# Fitting a minibinder to a DJ-1/PfpI family protein

The site on this DJ-1/PfpI family protein from Thermaceae posed a mixed chemical problem. Its largely helical surface set leucines, valines and a tyrosine beside acidic and basic groups, so a binder had to cover nonpolar side chains without stranding their charged neighbors. All structures and binding effects described here were computed, not measured.

Target sequence: MGVLLTPGFLEAEAALALEVGRLLGWERFTLARGRTSLEGSAGAVWTPRYTFAARPQLDVLVVPGGGNMRKLGRDAAHQAWLAEVWEGLRAALGGANAALFWLEAGYLSSRPAAHPAAHAALRAAALEPVASPYLWQGKLCTTQGYLTLVEALLDWAGFSEEARGHLGLGGRPKAR

Starting binder, 64 residues: SIAEALLESAGKDPSFSKDDVNLAKRLYKRLSKINPDAAESIVILLIVILIRENEKEQKKKKKS

Predicted starting complex, target first:
């Protein structure tokens, strides 16, 4: 499980994803475009463990929400990287307003779940948010925020006995 | 435990979203079945965020 760090990311969502991954016995790491430390929305300075160019195999991607979701979804380097990794992903999940990242990167095909802070921008794109706590569109899961992100991760892991079997064999999930 | 006490206190306070408190309680039960020690840490973090968001929301209502 890889957690994408971006300028202004929600540290709480990143930390919760990492802690849930640890609880499940998953191999987990942070990654970003480059090796430069990033400041989150709460002022924590995190150094990504890996970069887009130099990373382990990525099968589950978590994108925390943050202050720059739309800008980063439009960013050519993030778009190129997403296109590179997408086919190999088993799941991609977004936090609070990360639906805006998926929207701008071109990965939303229908109405998403999203935090209320994202609703106006989604409506302007004719993508009225759904009331569901989270929603799968293929391998992409949109959520309403930190509580529903944790719920979505647990639900996805709970339906995959192969993922739990891989945790038991090597303490890391591979079949997600 | 600290997580159980915080969840009980939040459930009695009408200023919190009942849906959010109930979801946090369900998540605590699920996490505890997987790993009780890790569940305590995760749920305390969830509740701290929930309290902070509730305090921010109450301040907005006073200012509006």
């Amino acid at each position: 499980m890889g957690v994408l760090l971006t300028p202004g990311f929600l540290e709480a969502e990143a930390a919760l994803a990492l802690e849930v991954g640890r609880l499940l016995g998953w191999e987990r790491f942070t990654l970003a475009r480059g090796r430069t430390s990033l400041e989150g929305s709460a002022g924590a300075v995190w150094t990504p463990r890996y970069t887009f160019a130099a990373r382990p195999q990525l099968d589950v991607l978590v994108v925390p929400g943050g202050g720059n979701m739309r800008k980063l979804g439009r960013d050519a380097a993030h778009q190129a990287w997403l296109a590179e990794v997408w086919e190999g992903l088993r799941a991609a999940l977004g936090g609070a307003n990360a639906a805006l990242f998926w929207l701008e990167a071109g990965y939303l095909s229908s109405r998403p779940a999203a935090h209320p802070a994202a609703h106006a921008a989604l409506r302007a794109a004719a993508l009225e948010p759904v009331a569901s706590p989270y929603l799968w569109q293929g391998k992409l899961c949109t959520t309403q925020g930190y509580l529903t992100l944790v719920e979505a991760l647990l639900d996805w892991a709970g339906f995959s006995e192969e993922a739990r079997g891989h945790l038991g064999l090597g303490g890391r999930p591979k079949a997600r | 435990s600290i997580a159980e006490a915080l969840l009980e206190s939040a459930g009695k306070d009408p200023s919190f979203s009942k849906d959010d408190v109930n979801l946090a309680k369900r998540l605590y039960k699920r996490l505890s079945k997987i790993n009780p020690d890790a569940a305590e840490s995760i749920v305390i973090l969830l509740i701290v965020i929930l309290i902070r968001e509730n305090e921010k929301e109450q301040k907005k209502k006073k200012k509006s």

Each step mutated the incumbent, the best binder so far, and was judged against it.

## Step 1: L23A, A24L, L27Y, L31M

In the binder's second helix, L23 and L27 rested on target L147 and E151, with L27 also reaching V150. Binder A24 grazed target L147, and binder L31 covered target L23 and L154.

The variant was dropped, with far worse predicted binding. No reliable pose emerged, and redistributing bulk along the helix may have spoiled its fit.

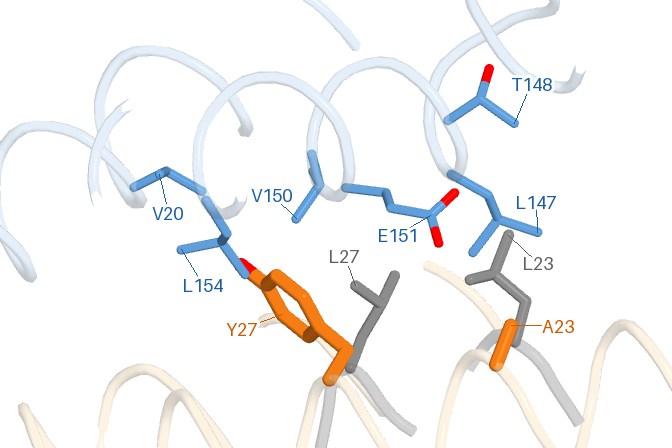
L27Y and L23A overlaid on the incumbent's pose near target L147, V150 and E151, with old side chains gray, new ones orange and target residues blue. Throughout, dashed lines are the polar contacts of just the one model drawn; the text follows the consensus of the predictions, so the two can differ.

## Step 2: D20E, N35Q, L46Y, I49W

Binder D20 touched target L147, and the binder's loop residue N35 touched target L23. In the third helix, L46 met target L16, Y146 and L147, while I49 met target A12 and Y146.

The computed verdict was that these mutations greatly weakened binding. The pose was uncertain; the new aromatic rings possibly crowded target Y146.

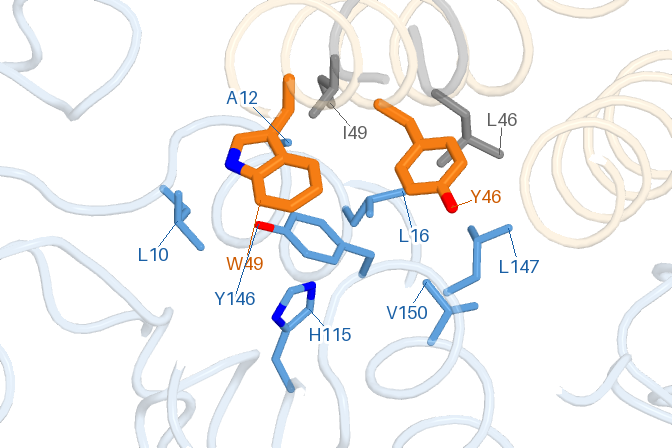
L46Y and I49W near target A12, L16, Y146 and L147.

## Step 3: L31M, I49N

Binder L31 lay against target L23 and L154, and binder I49 against target A12 and Y146.

The predicted effect was favorable, and this became the incumbent. M31 kept the leucine's partners. N49 left target A12 but still packed on Y146, adding a backbone hydrogen bond with it. Binder R30 lost target L154, and binder N35 loosened from target L23. The hydrogen bond may have helped, though neither mutation was tested alone.

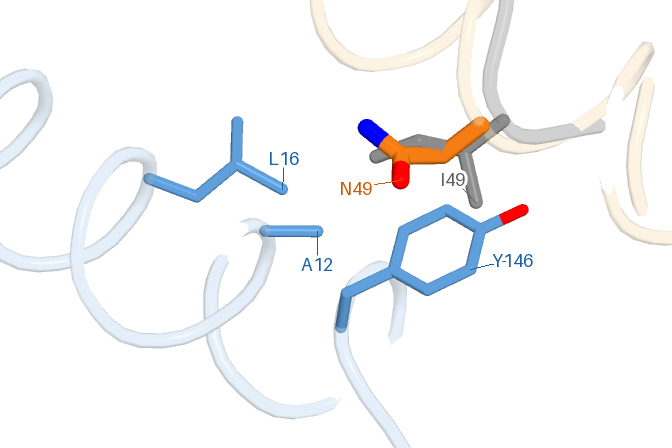
I49N near target A12, L16 and Y146.

## Step 4: L23M, M31G

Binder L23 sat on target L147 and E151, and binder M31 on target L23 and L154.

Binding was expected to fall far below the incumbent's. No dependable pose was found. Glycine removes a side chain and destabilizes helices, making it a plausible but unproven cause.

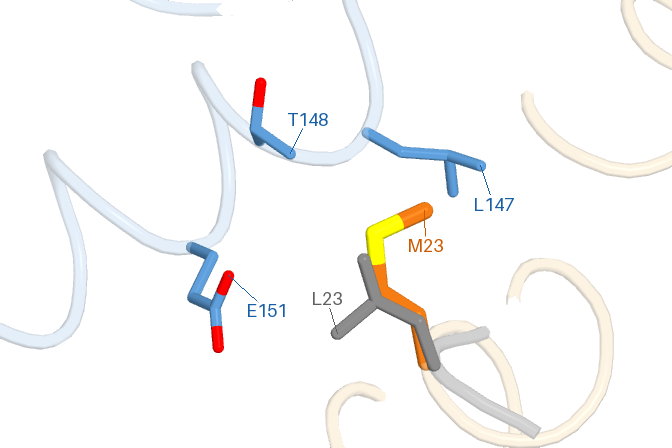
L23M overlaid on the incumbent's pose near target L147, T148 and E151.

## Step 5: L23E, L46I

Binder L23 contacted target L147 and E151, while binder L46 contacted target L16, Y146 and L147.

With this pair, modelled binding weakened sharply. The binder could not be placed confidently, perhaps because its new glutamate repelled target E151.

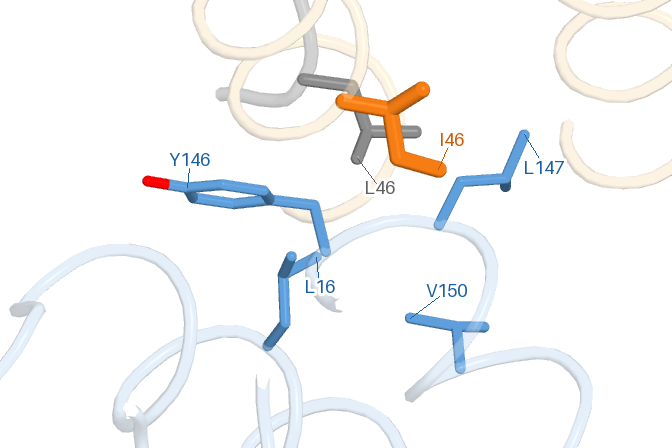
L46I near target L16, Y146 and L147.

## Step 6: L23I

This mutation moved the branch point of the binder leucine that lay on target L147 and E151.

The variant showed poorer predicted binding. I23 only brushed target L147, T148 and E151, suggesting that branching near the backbone cost it reach. A new salt bridge from binder R26 to target E151 did not compensate.

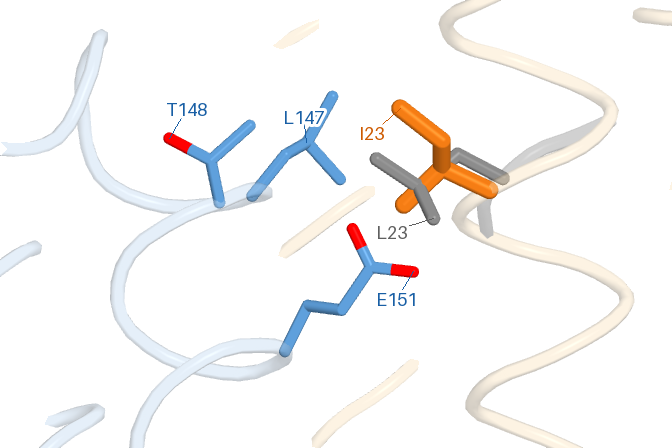
L23I near target L147, T148 and E151.

## Step 7: R30I

Binder R30, in the second helix, formed a salt bridge with target D155.

R30I was dropped, as it was predicted to bind far worse. It gave no trustworthy pose. Isoleucine cannot pair with aspartate, and this incumbent may have depended on that pairing.

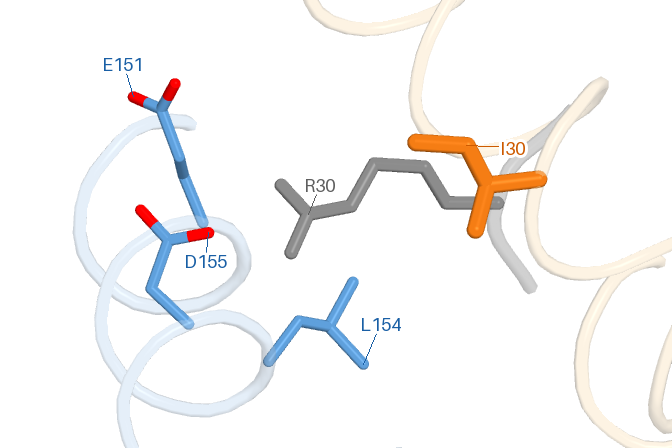
R30I overlaid on the incumbent's pose near target E151, L154 and D155.

## Step 8: L23R

A long, positive side chain replaced the binder leucine on target L147 and E151.

The prediction was that L23R weakened binding. R23 kept both partners, reached target P133 and formed a salt bridge with E151. These contacts did not explain the loss.

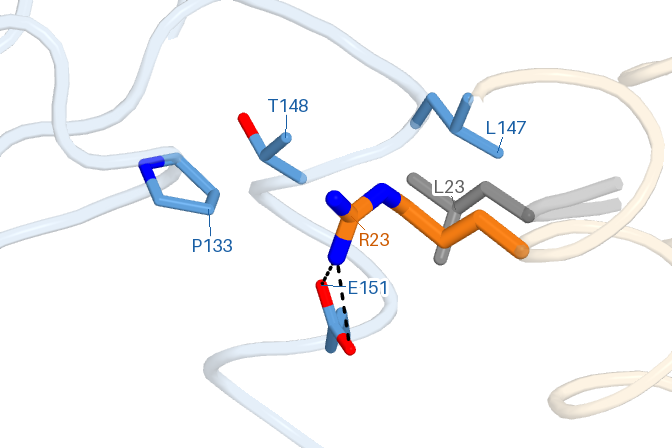
L23R near target P133, L147 and E151.

## Step 9: L45T, L46K

In the binder's third helix, L45 covered target A15 and L16, and L46 covered target L16, Y146 and L147.

The computed effect was strongly unfavorable. No convincing pose remained, probably because polar and charged groups suited this nonpolar patch badly.

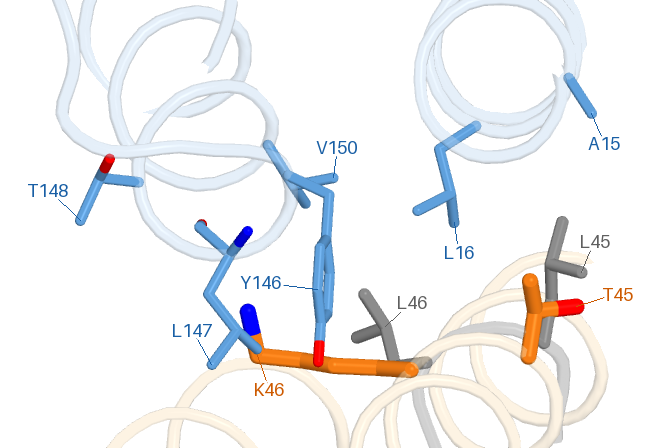
L46K and L45T overlaid on the incumbent's pose near target A15, L16, Y146 and L147.

## Step 10: L46I

Binder L46, nestled among target L16, Y146 and L147, was exchanged for its isomer.

Binding was expected to increase, and L46I was carried forward. I46 kept target L16 and L147 but released Y146. Its shape may have fitted better between the leucines. The result also implicated L23E in the loss at step 5.

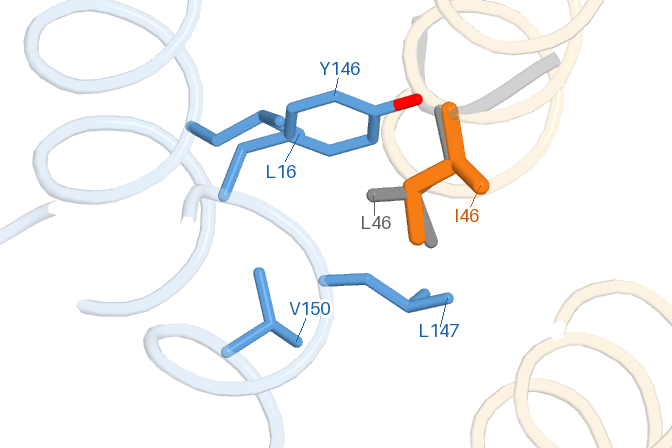
L46I near target L16, Y146, L147 and V150.

## Step 11: L23R, A24V, M31L, K56E

Binder L23 touched target L147 and E151, and binder A24 skimmed L147. Binder M31 covered target L23 and L154, while binder K56 had no steady partner.

With these mutations, predicted binding weakened greatly. R23 packed on target P133 and L147 and paired with E151, V24 settled on target L147, L31 kept the methionine's partners, and E56 stayed free. Binder L27 lost target E151, but packing grew elsewhere, so the contacts offered no clear explanation.

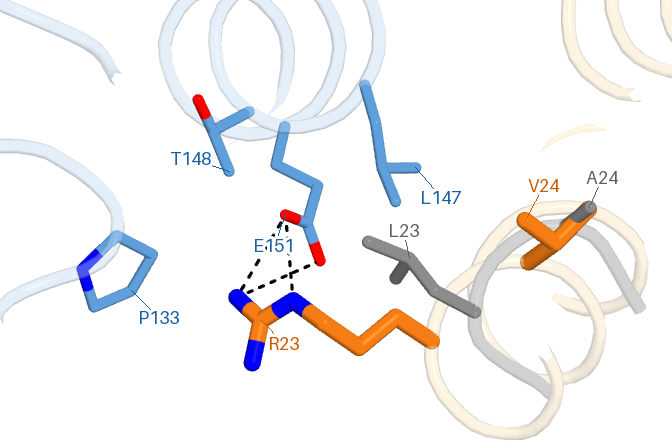
L23R and A24V near target P133, L147 and E151.

## Step 12: L23R, M31L, S41R, N49F

Binder L23 met target L147 and E151, and binder M31 met target L23 and L154. Binder S41 grazed target E19 and R22, and binder N49 rested on target Y146.

The variant showed much poorer modelled binding. R23 bridged to target E151 and F49 spread over target A12, L16 and Y146. However, L31 retained only target L154, binder I42 lost target V20, and R41 approached target R22. Repulsion between those arginines may have contributed.

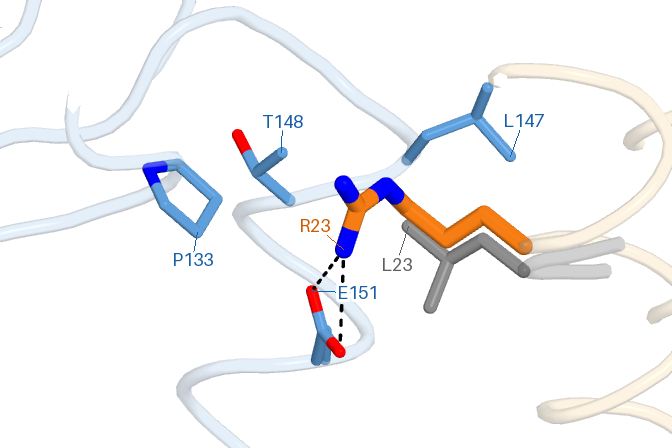
L23R near target L147, T148 and E151.

## Step 13: L23Y, R30I, A38K, N49L

Binder L23 lay on target L147 and E151, and binder R30 paired with target D155. Binder A38 touched target L23, and binder N49 touched target Y146.

The variant was dropped for far worse predicted binding. Its pose was unresolved, though lysine seemed a poor substitute for an alanine tucked against leucine.

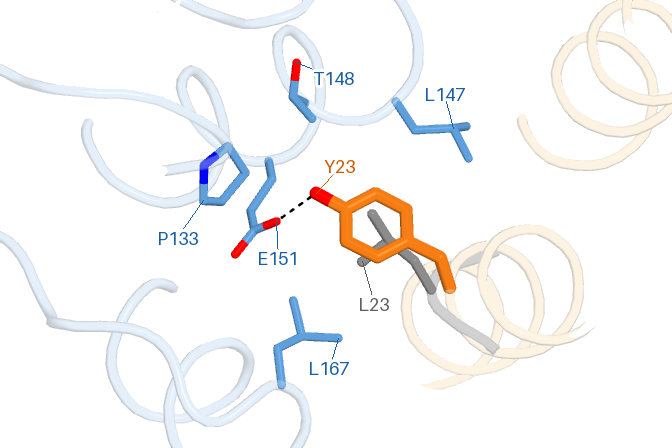
L23Y near target P133, L147 and E151.

## Step 14: I34L, S41I

Binder I34 packed against target L23, while binder S41 lightly touched target E19 and R22.

The pair was predicted to weaken binding severely, and yielded no reliable pose. Either a reshaped contact at 34 or nonpolar bulk beside the target's charges could have been responsible.

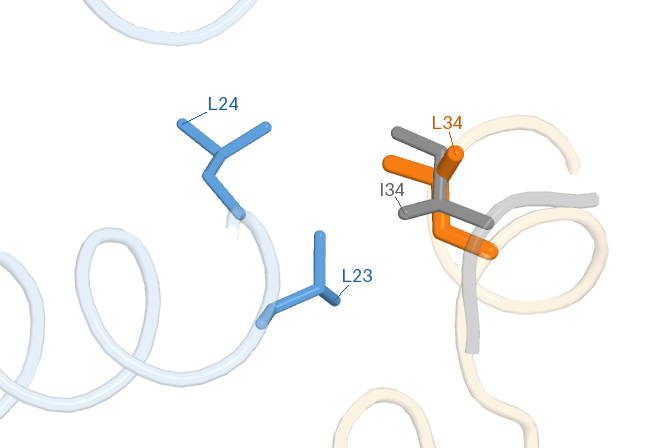
I34L near target L23 and L24.

## Step 15: R30H, I34V, A38D, N49Y

Binder R30 bridged to target D155, binder I34 and A38 flanked target L23, and binder N49 met target Y146.

The computed call was strongly unfavorable, with the pose in doubt. A smaller side chain and a new charge may have disrupted the cover over target L23.

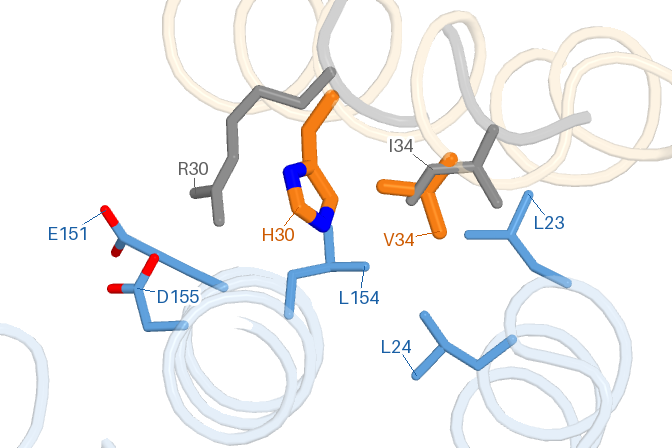
I34V and R30H overlaid on the incumbent's pose near target L23, L154 and D155.

## Step 16: L23I, A24M, I34L, E53K

Binder L23 contacted target L147 and E151, and binder I34 contacted target L23. Binder A24 and E53 skimmed target L147 and Y146, respectively.

Binding was expected to decrease steeply, and no credible pose appeared. L23I had already fared poorly alone, but blame could not be apportioned.

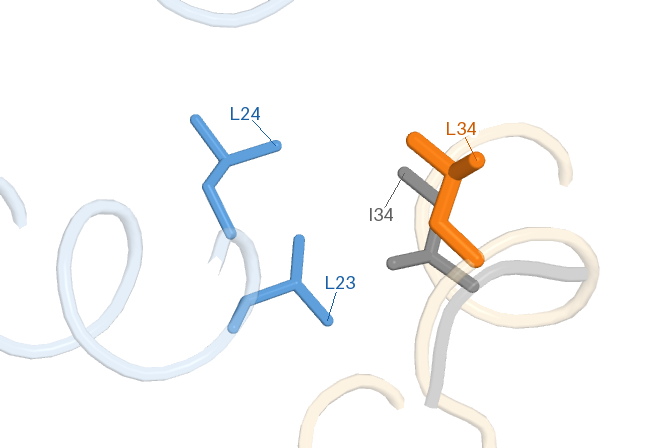
I34L overlaid on the incumbent's pose near target L23 and L24.

## Step 17: L6G, L23R, N35D, E53D

Binder L6, in the first helix, had no steady target contact, and binder L23 sat on target L147 and E151. Binder N35 and E53 grazed target L23 and Y146, respectively.

With these mutations, predicted binding improved, giving a new incumbent. D53 packed on target Y146 and hydrogen-bonded to it, and binder I42 gained target L16. R23 repeated its contacts from step 8, G6 stayed clear, and D35 still only brushed target L23. The shorter acid at 53 may have helped, but no variant isolated it.

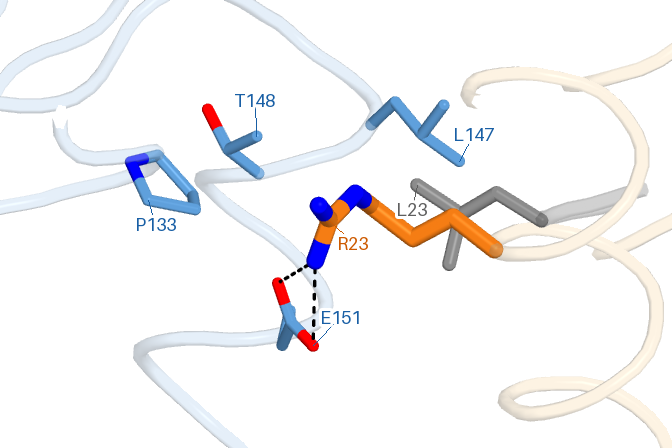
L23R near target P133, L147, T148 and E151.

## Step 18: A24V, R30I

Binder A24 was in slight contact with target L147, and binder R30 held its salt bridge to target D155.

The variant showed essentially unchanged predicted binding and was not adopted. V24 packed on target L147, while I30 and binder I34 reached target F159. This packing perhaps offset the lost bridge, although the incumbent had also changed since step 7.

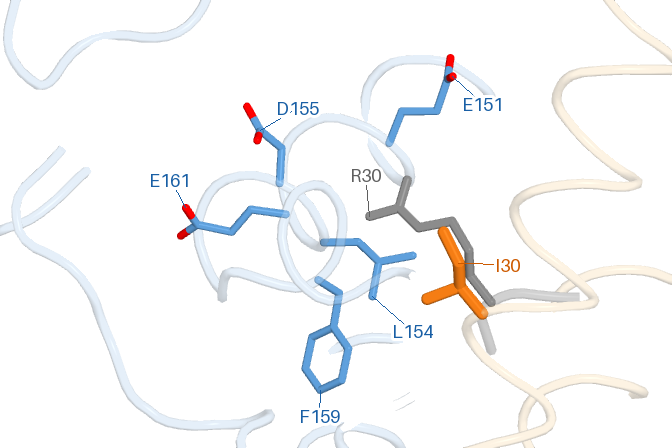
R30I near target L154, D155 and F159.

## Step 19: R26Q, R30Y, A38E, L50Y

Binder R26 had no steady partner, binder R30 paired with target D155, and binder A38 touched target L23. Binder L50 packed on target Y146 and shared a backbone hydrogen bond with it.

The variant was dropped, its computed binding far worse. No dependable pose emerged; a charge against target L23 was one possible cause.

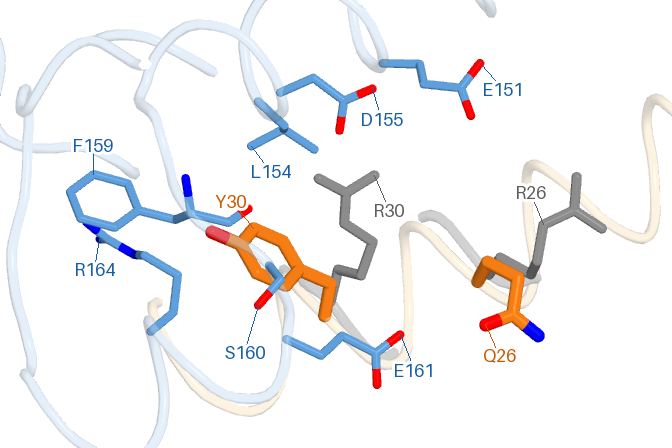
R30Y and R26Q overlaid on the incumbent's pose near target E151, D155 and F159.

## What this target wanted

The best design came from step 17 and carried L6G, L23R, L31M, N35D, L46I, I49N and E53D. It had a confidently modelled interface and was predicted to bind far better than the start.

Final binder: SIAEAGLESAGKDPSFSKDDVNRAKRLYKRMSKIDPDAAESIVILIIVNLIRDNEKEQKKKKKS

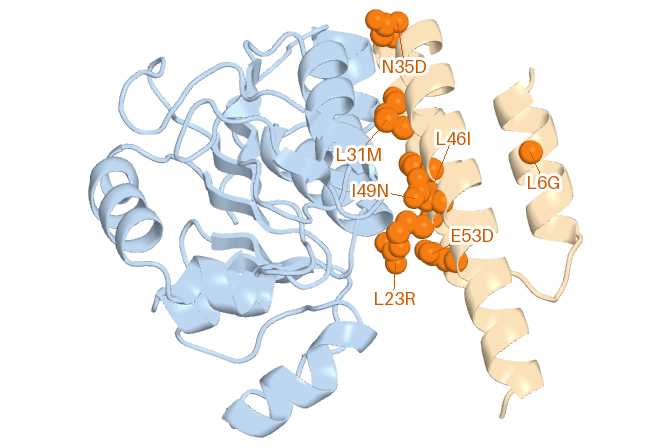
The whole final complex, with the target pale blue, the binder pale orange and side chains that differ from the start as orange spheres.

The predictions favored a nonpolar center. Binder M31, I34 and A38 covered target L23, binder I42, L45 and I46 covered target L16, and binder L27 met target V150. Shape mattered, with isoleucine preferred to leucine at 46.

Around target Y146, they favored packing combined with hydrogen bonds, supplied by binder N49, L50 and D53. Binder R23 and R30 paired with target E151 and D155, but both were conditional: R23 lowered predicted binding when introduced alone, and R30 was replaceable in one background.

The predictions argued against isoleucine or an acid at binder position 23. Less certainly, because these came with other mutations, they disfavored glycine at 31, leucine at 34, charges at 38 or 46, arginine at 41 and aromatic rings at 49.